# Shaping a Nanobody Against an Acyl Carrier Protein

Our target is the acyl carrier protein (ACP) from Micromonospora.

Here is its sequence: MAEVVTRMAALLARVLEDPALAQEVTADTNLLLDLGIDSLHMITFLLAVEEEFDVEIDFESLDSIHLESVKAFCHFALDGDGR

And here is our starting nanobody, numbered sequentially rather than by an antibody scheme: AVQLQASGGGFVQPGGSLRLSCAASGFTFSESDMGWFRQAPGKEREFVSSIMGLINITNYADSVKGRFTISRDNSKNTVYLQMNSLRAEDTATYYCAKLEGGSTSPDNAYWGQGTQVTVSS

Here is the predicted structure of the unmutated complex.
């Protein structure tokens, strides 16, 4: 989990063009309320996650509850369907 | 030019429901992130809810989560806010917004005229 959160933070920092996020993002960071991510950046981030972790994310099943924390997002994107 | 017209406000008792609508024009509505903010007298405008344009994701302030539902109808260029279980603290002018830059901040939005919601026994 900690290594995964570190990798997610790095992807968010790159996608949002804010290098400080690599150190500020934690497992509890809310992607919507804390980061204020818009739809274009969200799509870009989701695609980066698919590439980084070699997974397929079901964009139609993604909901705000999966974005309330980085931990919840990791479970949805990496654990939920196994692929 | 961006045009946003919020409507559907009114007077309601605590525990009641209202549905707000916001008709939009002057931009590509289906691709735009839309939101609702509110402002009570003497307070700053605050984020209530948003809905993304390019992906089906909604967002809610903690104070309204579970009671309010945002939705959109791209065929009508309209965003809605269903407000249930209303409380006195929900009393405010509600503003529809076209969001720019993916922020919950009032500084990154185009605003329409507001609609008044008053919750009082």
């Amino acid at each position: 989990m900690a290594e995964v959160v570190t990798r997610m933070a790095a992807l968010l920092a790159r996608v949002l063009e804010d290098p400080a996020l690599a150190q500020e993002v934690t497992a509890d960071t809310n992607l919507l309320l804390d980061l204020g991510i818009d739809s274009l950046h969200m799509i870009t981030f989701l695609l980066a996650v698919e590439e980084e972790f070699d997974v397929e994310i079901d964009f139609e099943s993604l909901d705000s509850i999966h974005l309330e924390s980085v931990k919840a997002f990791c479970h949805f994107a990496l654990d939920g369907d196994g692929r | 030019a961006v045009q946003l017209q919020a409507s559907g406000g009114g007077f309601v008792q605590p525990g009641g429901s209202l549905r707000l609508s916001c008709a939009a024009s002057g931009f590509t509505f289906s691709e735009s992130d839309m939101g609702w903010f509110r402002q009570a007298p003497g307070k700053e405008r605050e984020f209530v809810s948003s809905i993304m344009g390019l992906i089906n994701i909604t967002n809610y302030a903690d104070s309204v989560k579970g009671r309010f539902t945002i939705s959109r109808d791209n065929s009508k260029n309209t965003v809605y806010l269903q407000m249930n279980s209303l409380r006195a603290e929900d009393t405010a002018t509600y503003y529809c917004a076209k969001l720019e830059g993916g922020s919950t901040s009032p500084d990154n939005a185009y605003w329409g005229q507001g609609t008044q919601v008053t919750v009082s026994s």

Nothing here is measured in an experiment; every structure and every effect on binding is a computational prediction.

## CDR1 and CDR2 around the target's S39

Were the binder to take on D33R, the predicted result would be a large loss of binding. The binder's D33, in CDR1, hydrogen-bonds to the side chain and backbone of the target's S39, despite lying near the target's negative D38. Arginine would relieve that repulsion, yet the model finds no reliable way to dock it, so perhaps the hydrogen bonds matter more. The starting sequence remains our working design.

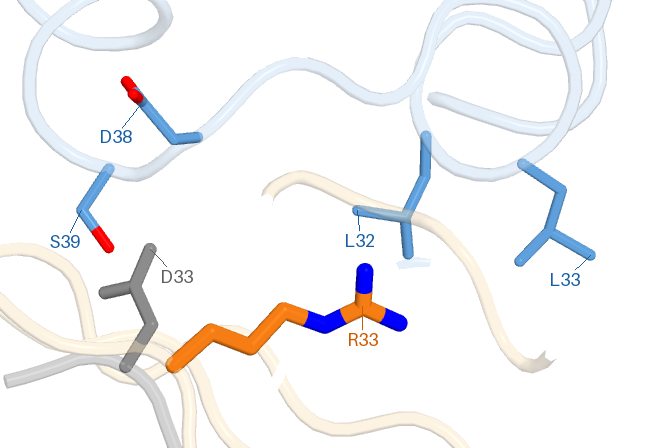
Here is D33R near target D38 and S39, with the old side chain gray, the new one orange and the target's residues blue. Only one of the repeated predictions is pictured each time, with dashes for its possible hydrogen bonds; the text counts only contacts that most of the models share.

Consider L54E, in CDR2, which tends to worsen predicted binding. Leucine lies against the target's S39, L40 and I43, while glutamate keeps only I43. We are probably putting a charge where a greasy surface prefers hydrocarbon, and the leucine stays.

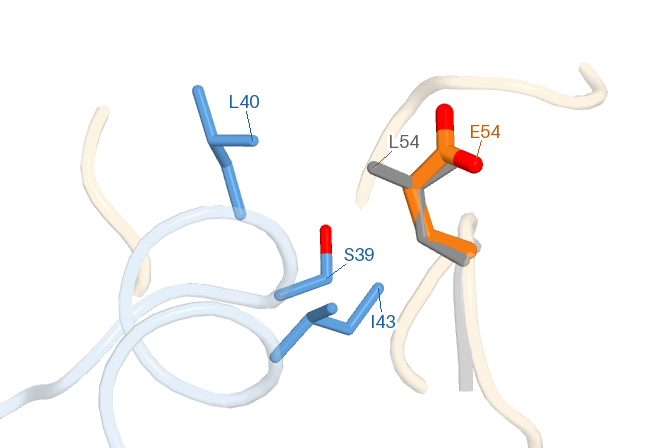
We see L54E beside the target's S39, L40 and I43.

If this binder is changed by D33Y, it is predicted to bind the target far less strongly. Again no trustworthy complex emerges. A bulky ring presumably cannot reproduce the way the short aspartate holds the target's S39, so we keep D33.

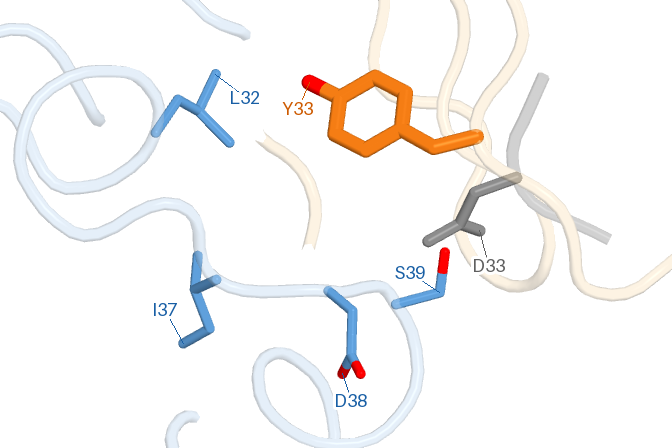
D33Y is drawn with the target's L32, I37, D38 and S39.

## CDR3, CDR2 and the target's G36 loop

With G102R, in CDR3, the modelled complex seems more tightly bound. The glycine only grazes the target's G36 and D38. Arginine reaches out to form a salt bridge with the target's D18, hydrogen-bonds to the backbone of its L35 and rests on its G36. The binder's N59 also picks up a hydrogen bond to the backbone of target L32. A nearly idle position appears to have found useful partners, and this becomes the working design.

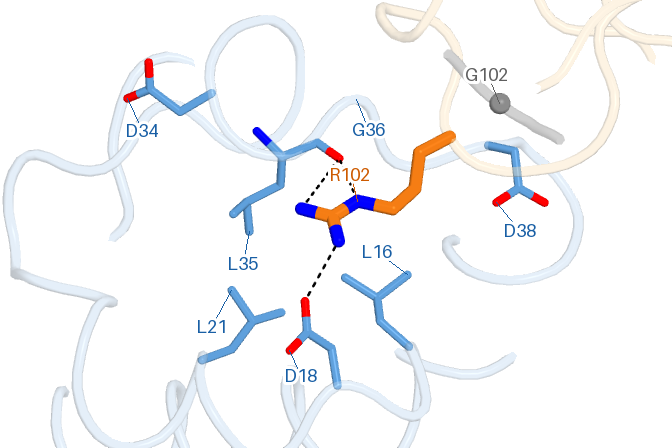
G102R appears among target residues including D18, L35, G36 and D38.

Once we consider M52W, G101H and R102Y together, binding is expected to fall sharply relative to the working design. The binder's M52, in CDR2, sits against the target's I37, D38, S39 and M42, while its G101 skims the target's G36 and D38. Larger rings may crowd this region, and tyrosine cannot supply arginine's salt bridge. Without a dependable structure we cannot apportion blame, and all three changes are dropped.

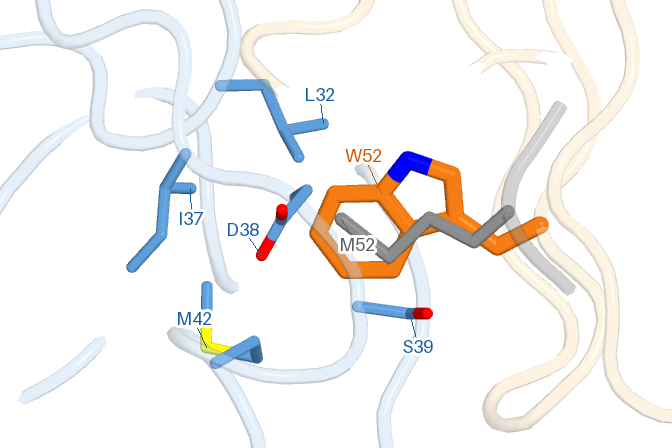
This view shows M52W with the target's I37, D38, S39 and M42.

Were the binder to take on R102L, we would expect a loss of binding. Leucine gives up arginine's contacts with the target's D18, L35 and G36, instead touching its L32 and pairing backbone to backbone with its I37. The binder's L54 gains a backbone hydrogen bond to target S39, but its M52 loses target I37 and D38. The exchange apparently does not pay, so R102 stays.

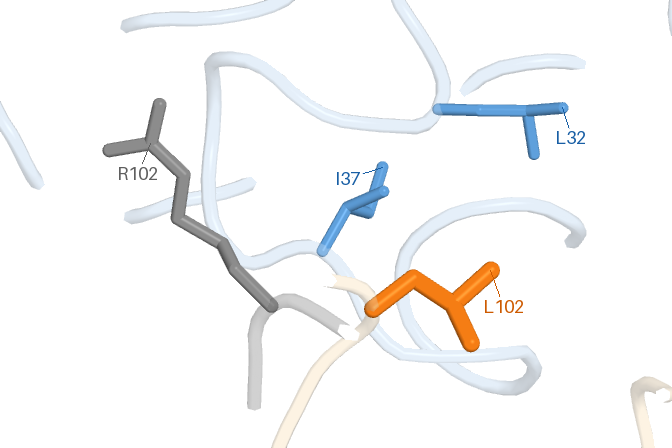
R102L is shown with target L32 and I37, the old binder overlaid on the new pose.

Consider M52L, I57L and N59R, all in CDR2, which together tend to weaken computed binding. The binder's L52 keeps target D38 and S39 but loses I37 and M42. Its L57 trades target L32 for M42, and its R59 still touches target L32 but loses the hydrogen bond there and the contact with target L33. New backbone hydrogen bonds to target S39 do not seem to compensate, and we set this design aside.

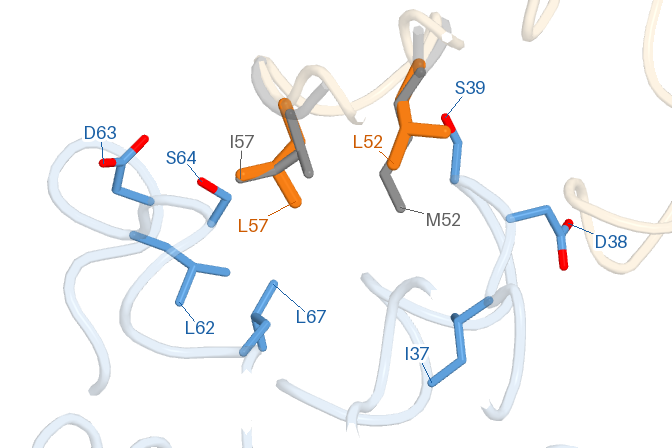
Here are I57L and M52L, with target residues including D38, S39, L62 and L67.

With N59S, R102N and S103I, the predicted complex seems more tightly bound. The binder's S59 keeps only a contact with target L32. Its N102 gives up the salt bridge but still hydrogen-bonds to the backbone of target L35 and touches G36. At binder position 103, isoleucine loses serine's side-chain hydrogen bond, preserves the backbone pairing with target G36, and adds packing against the target's L32, G36 and D38. That added burial may outweigh the lost polar contacts, though no change is tested alone. All three enter the working design.

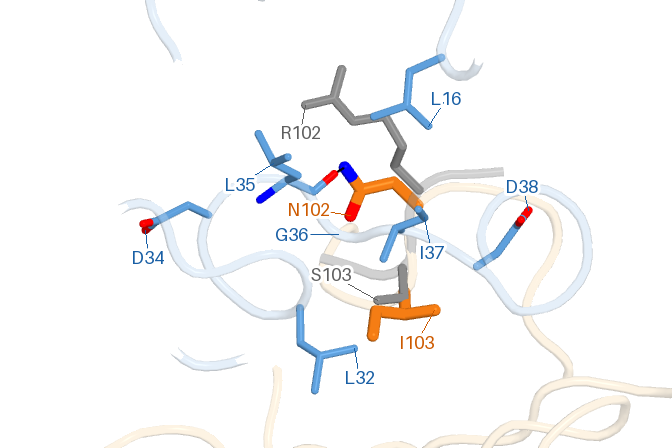
R102N and S103I appear with target residues including L32, L35, G36 and D38.

Once E31Y, S59N and N102G are considered, binding is expected to drop far below that of the working design. Binder position 31, in CDR1, hardly reaches target S39 with either side chain. The binder's N59 loses its packing against target L32 and merely brushes L33, while its G102 loses the hydrogen bond to target L35. The grip on this stretch seems to loosen with nothing gained in return, so we keep none of these.

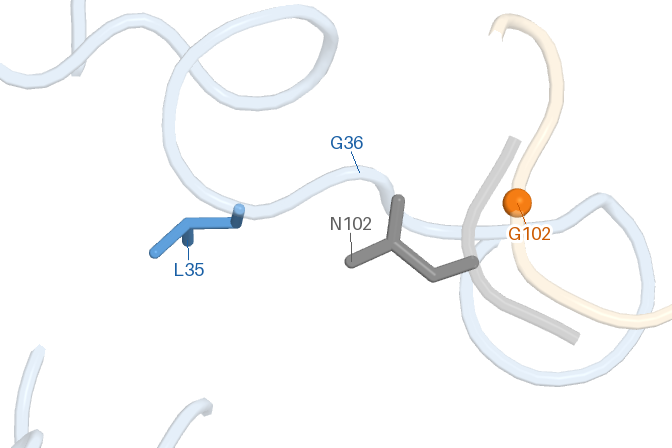
We see N102G next to the target's L35 and G36.

Were the binder to take on M52R, I55F and G101K, the modelled result would be a large loss of binding. In CDR2, its F55 exchanges target F59 for a broad patch of S39, M42, I43, L46 and L62. Its R52 hydrogen-bonds to the backbone of target I37 but stops packing against D38 and S39, and its K101 scarcely meets target D38. The binder's N102 also loses target L35 and G36. The long, charged side chains may disturb the fit along the loop, but the effects are entangled, and the working design stands.

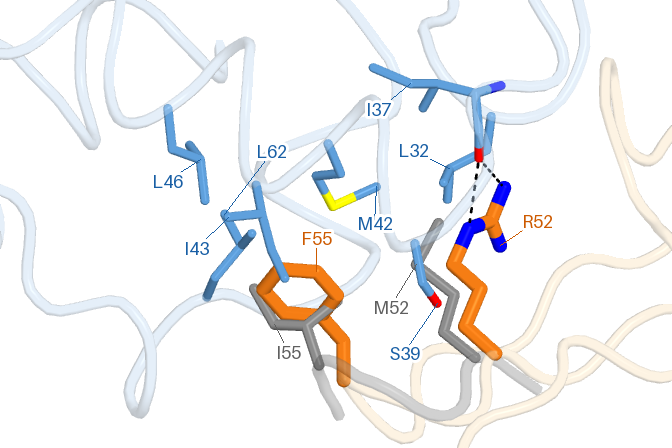
I55F and M52R are drawn with target residues including I37, M42, I43 and L46.

Consider T58I, S59R and I103A, which tend to worsen predicted binding greatly. Binder position 58, in CDR2, stays marginal, and its R59 adds target L33 to the contact with L32. Alanine at 103, however, has no lasting contact, so the packing against target L32, G36 and D38 disappears along with the backbone pairing. The binder's N102 loses its hydrogen bond too. CDR3 plausibly loses an anchor, although the other changes may contribute, and we discard the set.

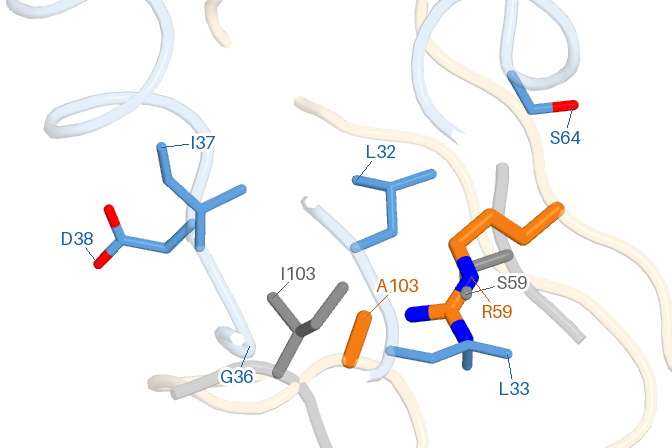
Here are I103A and S59R, with target residues including L32, L33, G36 and D38.

## Binder position 33 and the CDR3 contacts

If the binder is changed by D33L, it is expected to bind much less strongly. Leucine is close to aspartate in shape, but its side chain cannot accept hydrogen bonds from the target's S39. No convincing pose results, which suggests that polarity matters here as well as size. D33 stays.

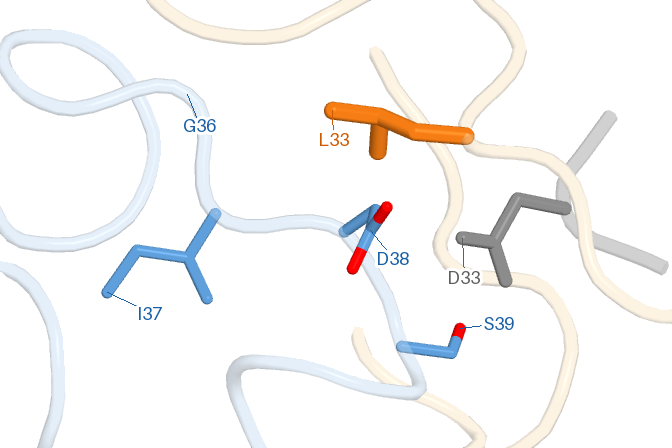
D33L is shown beside the target's G36, I37, D38 and S39.

With D33S, I103T and T104L, the computed complex seems far more loosely bound. Serine preserves the hydrogen bonds to target S39. Threonine keeps the backbone pairing with target G36 and adds a side-chain hydrogen bond, but loses target L32, while the binder's L104 extends from target L33 to D34 and G36. The binder's N102 lets go of target L35 and G36. These mixed contacts do not readily explain so large a fall, and none of the changes is kept.

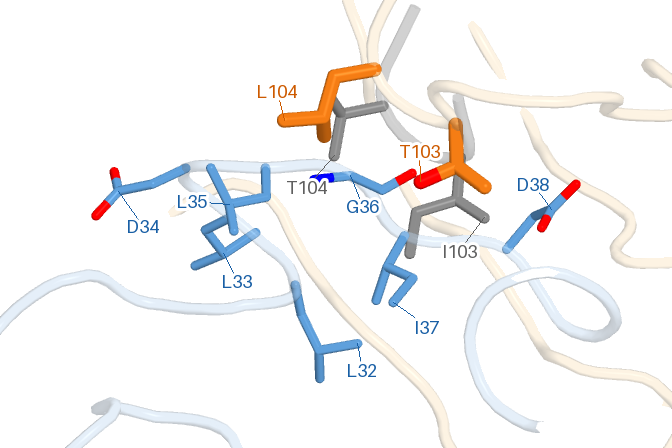
I103T and T104L appear along the target's stretch from L32 to D38.

## CDR2 and the target's hydrophobic surface

Once I55F is considered alone, binding is expected to increase relative to the working design. Isoleucine touches only the target's F59, whereas phenylalanine spreads across its S39, M42, I43, L46 and L62. A broad ring seems well suited to this largely nonpolar patch. The binder's L54 and G101 also gain backbone hydrogen bonds to target S39 and D38, respectively. We carry F55 forward, and can infer that its earlier poor showing owed something to M52R, G101K or both.

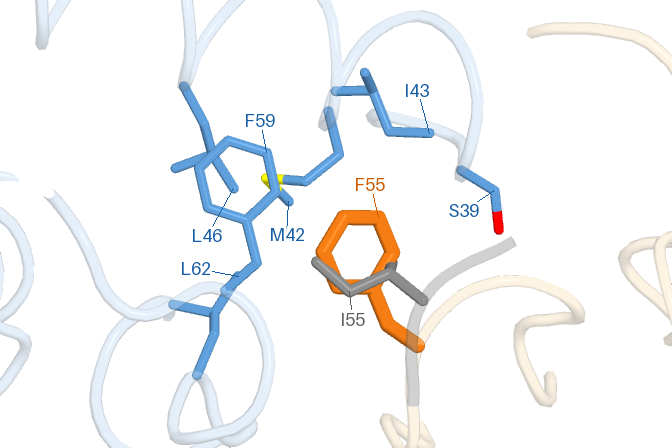
We see I55F with the target's S39, M42, I43, L46, F59 and L62.

Were the binder to take on D33M, back in CDR1, the prediction would be a severe loss of binding. The model cannot place this binder with confidence. Methionine is flexible, but flexibility seems no substitute for aspartate's hydrogen bonds to target S39, so we leave D33 alone.

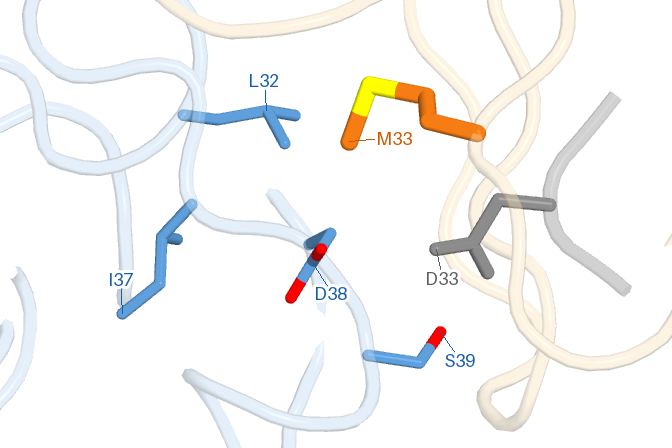
D33M is drawn near the target's L32, I37, D38 and S39.

Consider I57L, which tends to reduce modelled binding. The binder's I57 contacts the target's L32, L62, D63, S64 and L67, and leucine loses L32 and S64. Since these side chains are isomers, the difference probably lies in where they branch. We retain isoleucine.

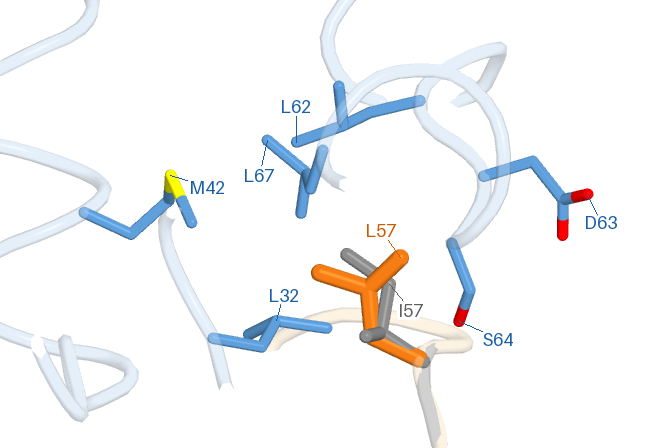
Here is I57L among target residues including L32, L62, S64 and L67.

If this binder is changed by F55H, it is predicted to hold the target less strongly. Of the patch that phenylalanine covers, histidine keeps only target I43, and the binder's L54 loses its backbone hydrogen bond to target S39. A smaller, more polar ring appears to suit this surface less well, so F55 remains.

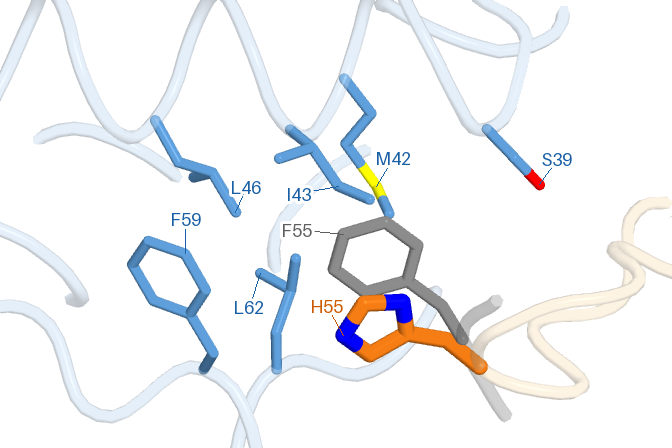
F55H appears with target residues including M42, I43, L46 and L62.

With I57F, the predicted complex seems much more loosely bound. The ring reaches target M42 but, like leucine, loses target L32 and S64. Although the binder's M52 gains contacts, its F55 loses target L62 and its S59 slips from target L32 to L33. Extra bulk here may unsettle the neighbours, and we stay with I57.

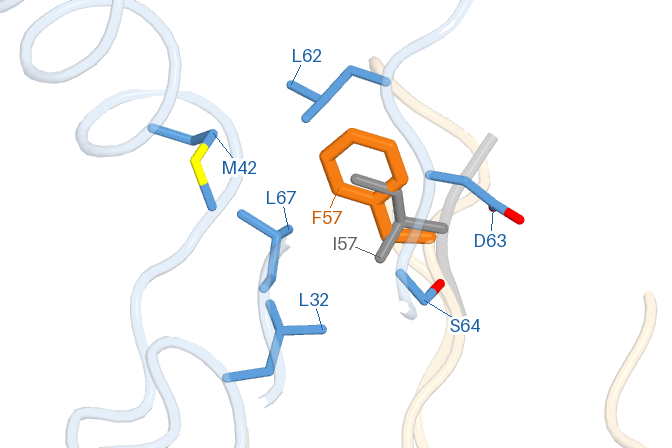
This view shows I57F with target residues including L32, M42, L62 and L67.

## CDR1 facing the target's D38 and S39

Once the D33Q variant is considered, binding is expected to decrease steeply relative to the working design. Glutamine can form hydrogen bonds, but it is longer than aspartate and uncharged, and no reliable complex is found. Polarity alone is apparently not enough to engage the target's S39, so D33 is retained.

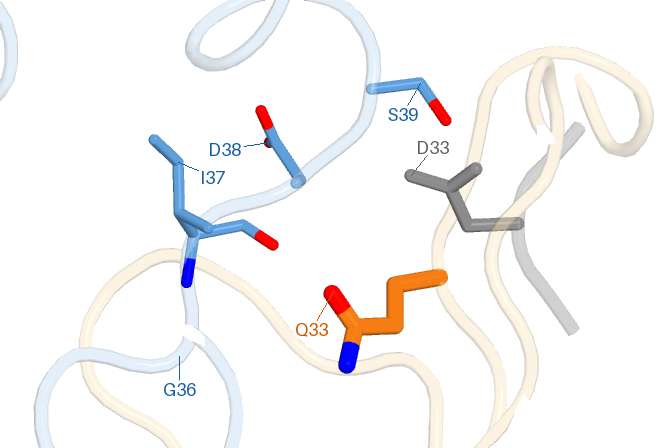
D33Q is shown with the target's G36, I37, D38 and S39.

## The whole interface

The best design overall carries I55F, N59S, G102N and S103I. Its interface is modelled with confidence, and it is predicted to bind far better than the starting nanobody.

Here is its sequence: AVQLQASGGGFVQPGGSLRLSCAASGFTFSESDMGWFRQAPGKEREFVSSIMGLFNITSYADSVKGRFTISRDNSKNTVYLQMNSLRAEDTATYYCAKLEGNITSPDNAYWGQGTQVTVSS

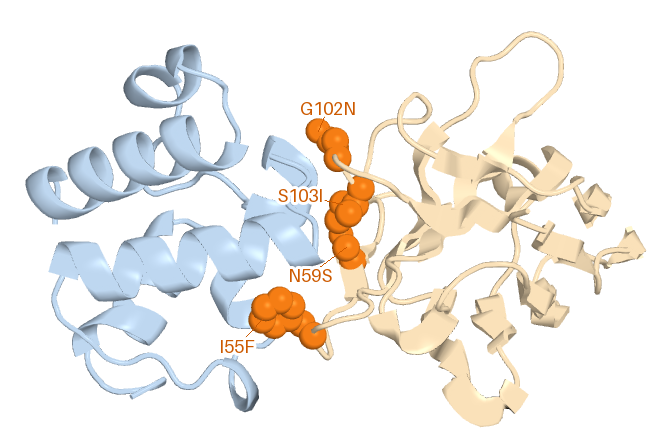
The whole complex shows the target in pale blue and the binder in pale orange, with side chains that differ from the start as orange spheres.

So what does this target want? At its S39, the predictions favor a short hydrogen-bond acceptor, the binder's D33, even with target D38 nearby. The backbones of the binder's G53 and L54 engage that same serine.

Across CDR2 they favor hydrophobic side chains of particular shapes: leucine at 54, phenylalanine at 55 for the target's M42, I43, L46 and L62, and isoleucine at 57 between target L32 and the region from L62 to L67. In CDR3 they favor I103 lying along the target's G36 loop, accompanied by N102 and by S59 in CDR2, though that evidence comes from combined changes. The binder's M52, replaced only in combinations, stays against target D38 and S39, and its framework K65, never varied, forms a salt bridge with target E68.

The predictions steer us away from replacing the binder's D33, putting a negative charge at 54 or a polar ring at 55, and altering the branching or bulk at 57. More tentatively, they also disfavor crowding positions 52 and 101 or shrinking the hydrophobic side chain at 103.